Client: The target is an Lrp/AsnC family transcriptional regulator from the TACK group.

Target sequence: MVVKAYILVTLTPGSERKVCRKIAENEEVVEVSELYGEYDALLQVRVSNLRELDTFITDKIRSLPDVYLTSTMIVAKQYKGDR

Starting minibinder: GLRRLIRSLRRGIRALVQQVRRILAAAARRGSPSEAEQRRDKARIDPYQDEIDPLERQLIEAKIELAALQQ

Predicted structure:
């Protein structure tokens, strides 16, 4: 089974480009979007299960000193997502 | 039931996130943080993240269960 997740992150001001490029290096990451709003970036990730998701977030995302907060959501169903 | 649980978890998560936002707003007023300030701000936020994580997992699981019962 594939678990698709969206992760919103809050970052150190001014670190957005550096951190987003670093996060994008991970194989689990399908897309990284820098945001205007209450959160600074949105990650789309794909892993095999929820345990792997937790490990990925802890080891690859929250380990980055510029990442202050993550908020995790699991994709239940996608609409209009083709391909 | 599950709907009451989901509503309660959402409220709890929102309250914890608001505490984090108050910390971040105060940090923003100080300007760009040094590395030491960044570490201190992250250390203040981490306990809230530790409380948010299990609530987010419980919310995800409750919504999955509710969807299964409605199918």

Consultant: Every structure and binding effect discussed here is predicted, and none is measured.

Client: The first round changes the binder's glutamine 38 to lysine, in helix 2. What happens?

Consultant: The calculation is indifferent, so Gln38 stays. Glutamine hydrogen-bonds to the target's Thr12 and Asp66 and rests against Pro65, Asp66 and Tyr68. Lysine instead touches Thr12 and forms a salt bridge with Asp66, while binder Pro33 picks up target Pro13. The trade appears even.

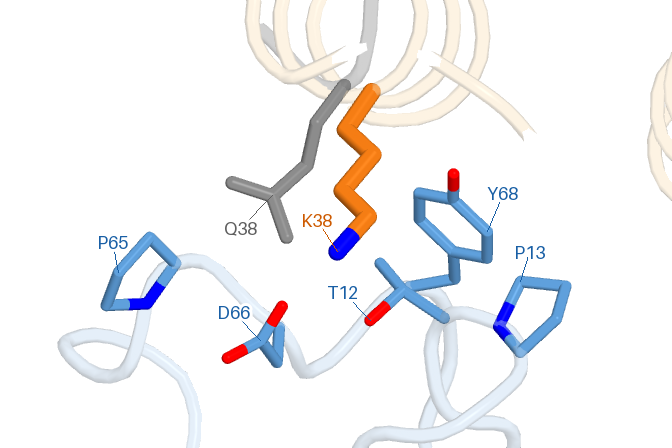
Glutamine 38 to lysine, with the old side chain gray, the new one orange, and target Thr12, Pro13, Pro65, Asp66 and Tyr68 blue. Dashes in these pictures mark polar contacts in a single prediction; the description keeps to bonds found in a majority of the models.

Client: What about glutamate 35 to lysine, in the same binder helix?

Consultant: Predicted binding is about the same, and the mutation is not kept. Neither side chain makes a lasting contact with the target, which probably explains why reversing the charge matters so little.

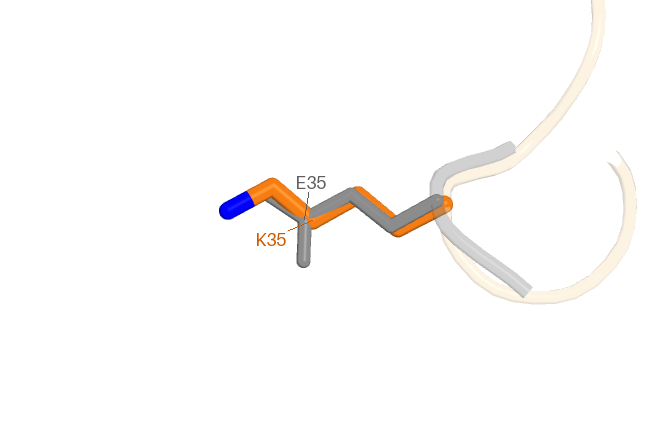
Glutamate 35 to lysine, with no target residue near enough to draw.

Client: And arginine 57 to asparagine, farther along helix 2?

Consultant: That is disfavored by the calculation. Arginine forms a salt bridge with target Asp54, whereas the shorter, neutral asparagine finds no stable partner. Binder Glu56 also loses touch with target Ser71.

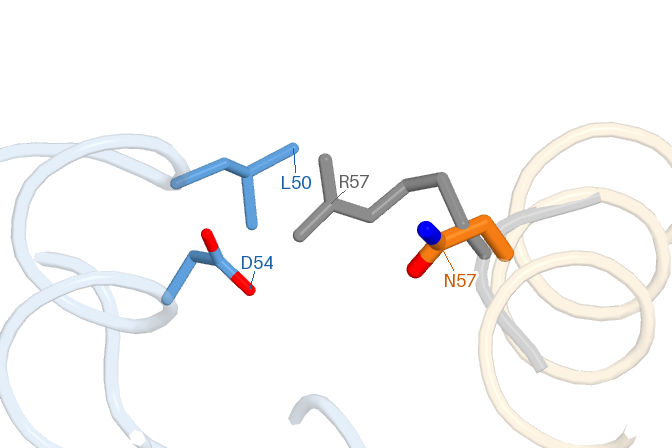
Arginine 57 to asparagine, near target Leu50 and Asp54.

Client: How does lysine 42 to arginine fare, also in helix 2?

Consultant: It comes out level, so Lys42 remains. Lysine hydrogen-bonds to the target backbone at Arg62, Leu64 and Val67 and lies against Tyr68. Arginine keeps all but the Val67 bond and adds contact with target Pro65. Either long, positive side chain seems to suit these backbone carbonyls.

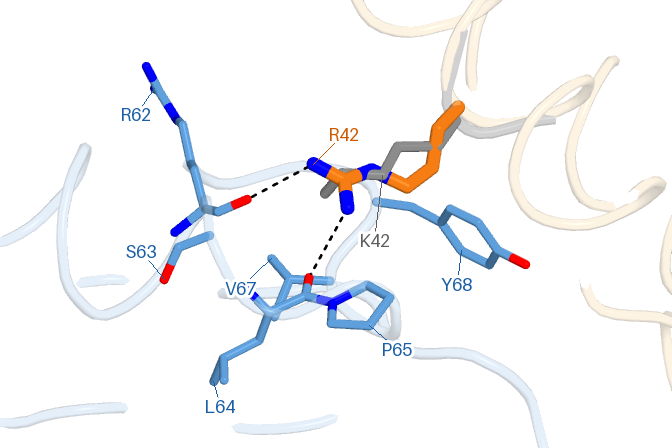
Lysine 42 to arginine, with target Arg62, Leu64, Pro65, Val67 and Tyr68.

Client: What does changing the binder's glutamine 38 to glutamate do?

Consultant: The calculation strongly disfavors it. Glutamine's hydrogen bonds and packing disappear, and a negative charge now sits near target Asp66. Binder Glu56 again parts from target Ser71. Since glutamate and glutamine are so alike in shape, repulsion is the likely cause.

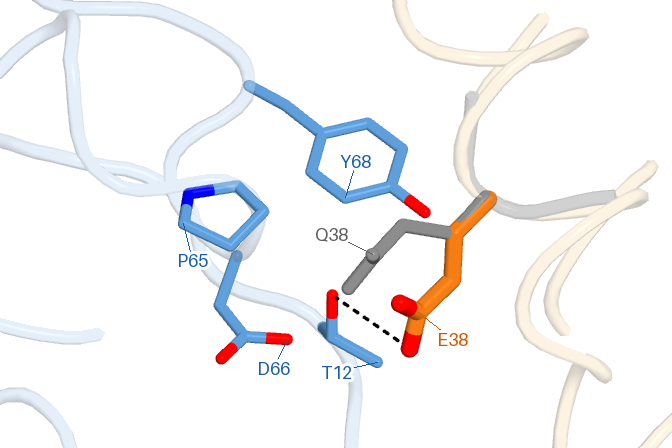
Glutamine 38 to glutamate, beside target Thr12, Pro65, Asp66 and Tyr68.

Client: And glutamine 38 to arginine?

Consultant: It is neither favored nor disfavored, and the working design is unchanged. Arginine preserves the packing against target Pro65, Asp66 and Tyr68. A hydrogen bond to the Pro65 backbone apparently makes up for those lost to Thr12 and Asp66.

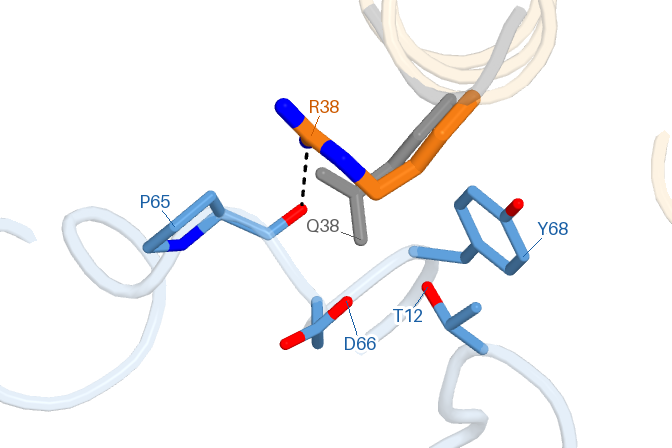
Glutamine 38 to arginine, beside target Thr12, Pro65, Asp66 and Tyr68.

Client: What about glutamine 38 to proline?

Consultant: This is heavily disfavored. The binder can no longer be placed reliably on the target, so there are no new contacts to interpret. Proline cannot supply glutamine's hydrogen bonds and may also distort helix 2.

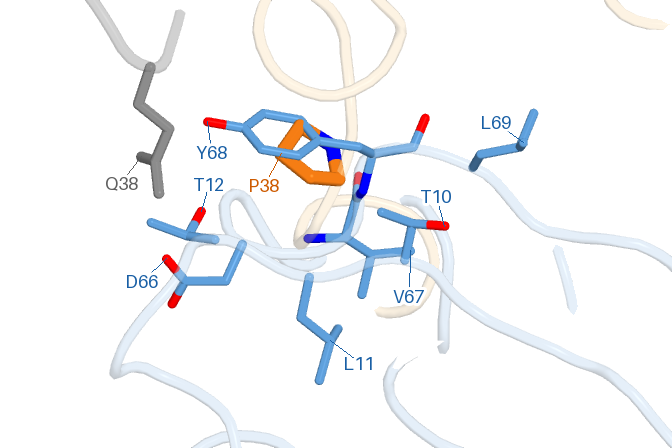
Glutamine 38 to proline, with the variant overlaid on the earlier pose near target Thr12, Asp66 and Tyr68.

Client: In the binder's helix 1, what comes of arginine 21 to phenylalanine?

Consultant: The calculation favors it, and Phe21 enters the working design. Arginine touches target Glu38, forms a salt bridge with it and hydrogen-bonds to target Tyr39. Phenylalanine gives up those polar bonds but lies against both residues, as well as target Thr10 and Leu69. Covering this partly nonpolar patch plausibly outweighs the losses, which include binder Glu56's contact with target Ser71.

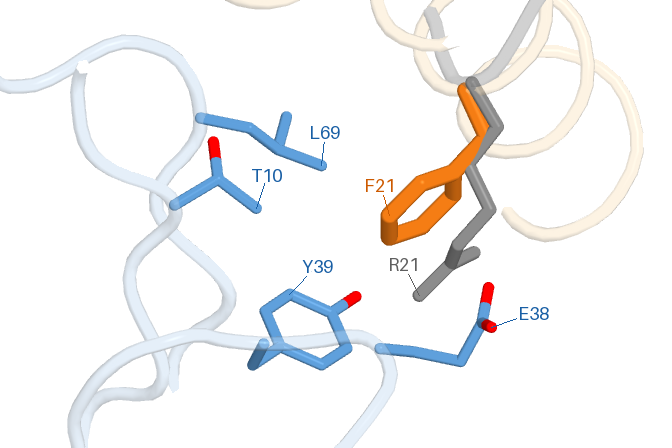
Arginine 21 to phenylalanine, with target Thr10, Glu38, Tyr39 and Leu69.

Client: On that design, how does lysine 42 to tryptophan do?

Consultant: It is disfavored by a wide margin. Lysine's bonds to the target backbone at Arg62 and Val67 vanish, as does its contact with Pro65, leaving the ring against Tyr68 alone. Binder Phe21 loses target Thr10 and Leu69, though binder Gln38 gains a bond to the Pro65 backbone. A bulky ring seems unable to replace a flexible, charged donor.

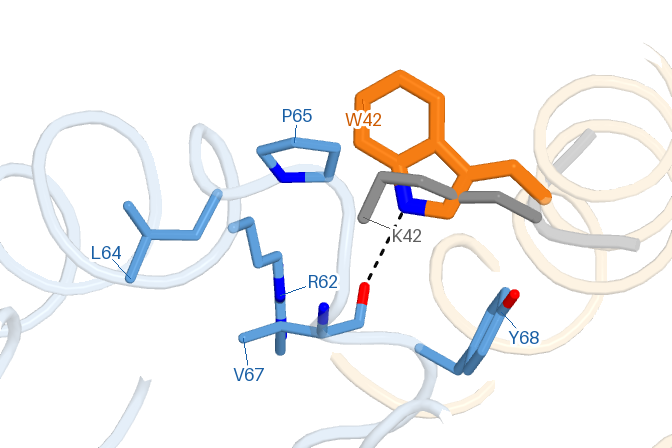
Lysine 42 to tryptophan, with target Arg62, Pro65, Val67 and Tyr68.

Client: What follows from the binder's arginine 57 to glutamate?

Consultant: The calculation sharply disfavors this mutation. The salt bridge to target Asp54 goes with nothing in its place, the binder shifts, and its Phe21 comes away from target Thr10 and Leu69. Repulsion from Asp54 may drive the movement.

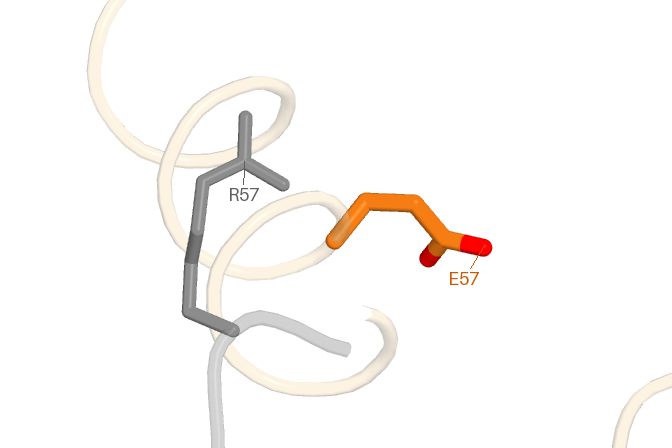
Arginine 57 to glutamate, with the old binder overlaid on the new pose and no target residue near enough to draw.

Client: And phenylalanine 21 to histidine, back in helix 1?

Consultant: Histidine is disfavored, so Phe21 stays. The new ring touches and hydrogen-bonds to target Glu38 but loses Thr10, Tyr39 and Leu69. Together with the arginine result, this suggests that broad nonpolar contact is worth more here than a polar bond.

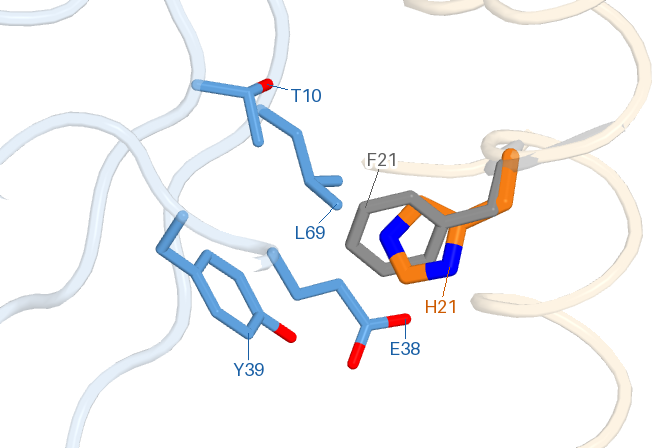
Phenylalanine 21 to histidine, with target Thr10, Glu38, Tyr39 and Leu69.

Client: The next round changes aspartate 53 to glutamine, in helix 2. How does it go?

Consultant: It is favored by the calculation, and Gln53 joins Phe21 in the working design. Aspartate forms a salt bridge with target Arg62. Glutamine hydrogen-bonds to that arginine, to target Thr58 and to the backbone of target Asp54. A longer, neutral amide that both donates and accepts bonds may better suit this mix of charges.

Elsewhere, binder Val17 gains target Leu69, and binder Gln38 bonds to the target's Pro65 backbone while trading its Thr12 hydrogen bond for packing. Binder Phe21 and Pro33 lose target Glu38 and Thr12, respectively, so the effect may not be purely local.

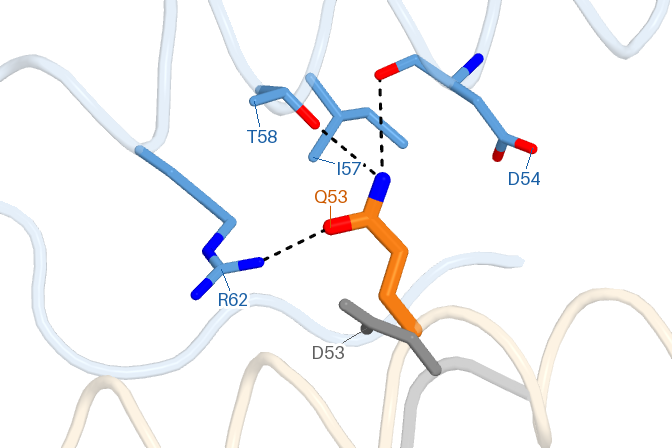
Aspartate 53 to glutamine, with target Asp54, Ile57, Thr58 and Arg62.

Client: From there, what about the binder's arginine 57 to leucine?

Consultant: The calculation sees little difference, and Arg57 is retained. Arginine now lies against target Leu50 and bonds to its backbone, besides pairing with Asp54. Leucine simply rests against Asp54. Meanwhile, binder Gln49 gains a bond to the target's Thr70 backbone, and binder Gln53 adds a bond to target Asp54 and contact with target Ile57. Together these may offset the lost salt bridge.

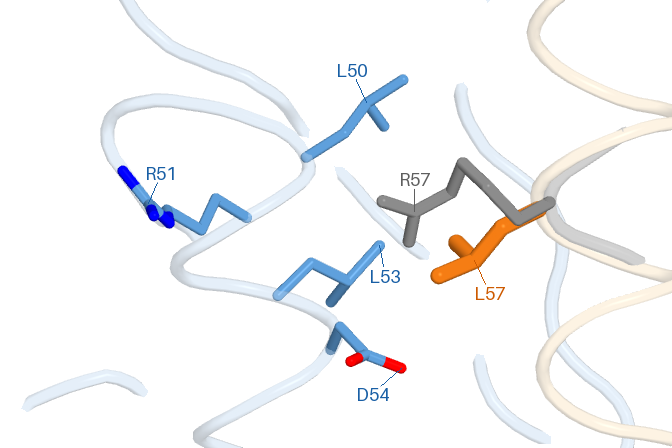
Arginine 57 to leucine, near target Leu50, Arg51, Leu53 and Asp54.

Client: How does arginine 57 to asparagine fare in this working design?

Consultant: It is disfavored here too. Asparagine hydrogen-bonds to target Asp54 but gives up the salt bridge and the hold on target Leu50. New bonds from binder Gln49 to the target's Thr70 backbone and from binder Gln53 to Asp54 apparently fall short of compensating.

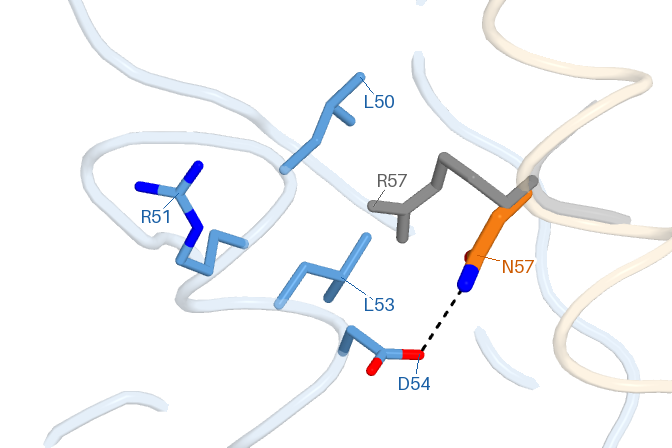
Arginine 57 to asparagine, near target Leu50, Arg51, Leu53 and Asp54.

Client: And arginine 57 to serine?

Consultant: The calculation disfavors serine as well. A hydrogen bond to target Asp54 replaces arginine's contacts, and binder Gln49 again gains the bond to the target's Thr70 backbone. Since leucine is tolerated, the likely problem is that small polar side chains offer neither positive charge nor enough packing.

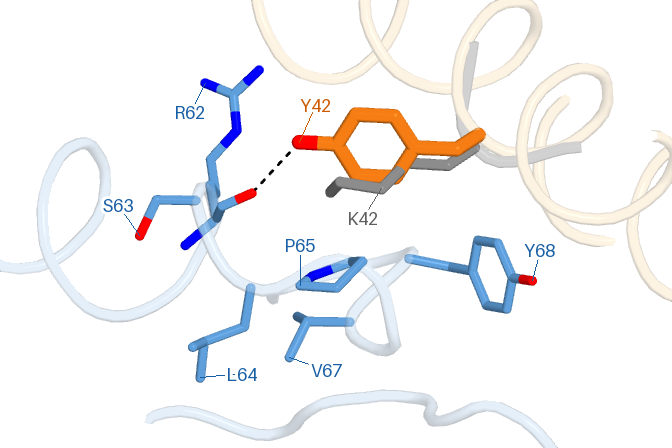
Lysine 42 to tyrosine.

Client: Which design comes out best overall?

Consultant: Before that, the order needs correcting: the serine round follows one that changes the binder's lysine 42 to tyrosine, on the same working design. Tyrosine is strongly disfavored. Like tryptophan, it touches only target Tyr68, losing Pro65 and the backbone bonds to Arg62 and Val67. Binder Val17, Gln38 and Asp41 also lose their packing against target Leu69, Thr12 and Tyr68, respectively. Neither this mutation nor the subsequent arginine 57 to serine is kept.

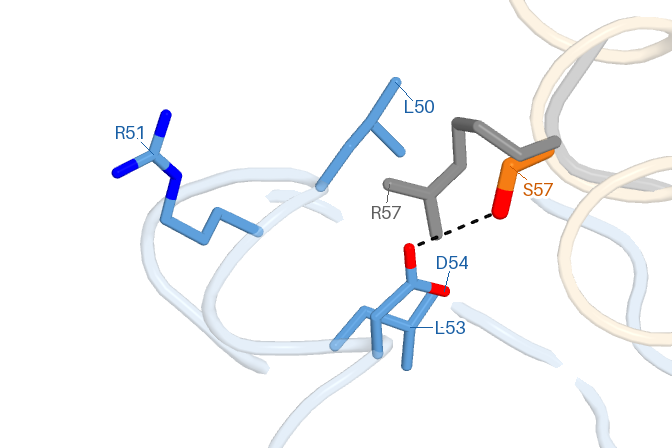
Arginine 57 to serine, near target Leu50, Arg51, Leu53 and Asp54.

Client: So what is carried forward?

Consultant: The best design combines arginine 21 to phenylalanine with aspartate 53 to glutamine. The calculation strongly favors it over the start, and its interface is predicted with confidence.

Final sequence: GLRRLIRSLRRGIRALVQQVFRILAAAARRGSPSEAEQRRDKARIDPYQDEIQPLERQLIEAKIELAALQQ

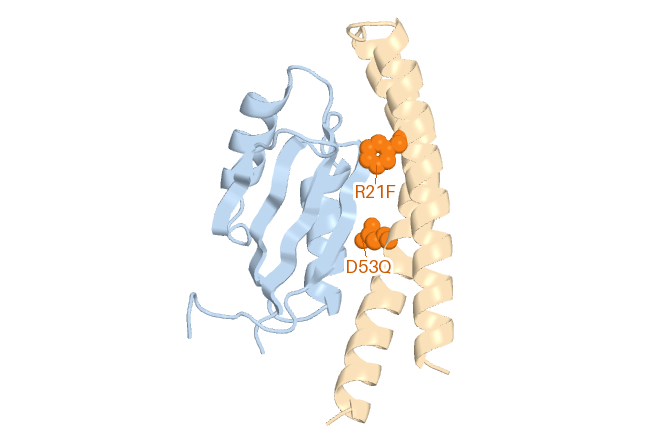
The final complex, with the target pale blue, the binder pale orange, and binder Phe21 and Gln53 as orange spheres.

Client: What does this target want from a binder?

Consultant: The predictions favor a nonpolar face on helix 1, where Val17, Val20, Phe21 and Leu24 cover target Thr10, Tyr39, Tyr68 and Leu69. At binder position 21, phenylalanine is preferred to arginine or histidine.

On helix 2, they favor lysine or arginine at 42 to reach the target backbone, and glutamine over aspartate at 53. Position 38 accepts glutamine, lysine or arginine, while 57 accepts arginine or leucine. Binder Ile45, Gln49, Glu56, Ile60 and Ile64 line the target strand from Tyr68 to Ile74, though their preferences are untested.

The choices predicted to weaken binding most are glutamate at 38 or 57, near the target's aspartates, proline at 38, and large aromatic rings at 42. Small polar side chains at 57 are also best avoided.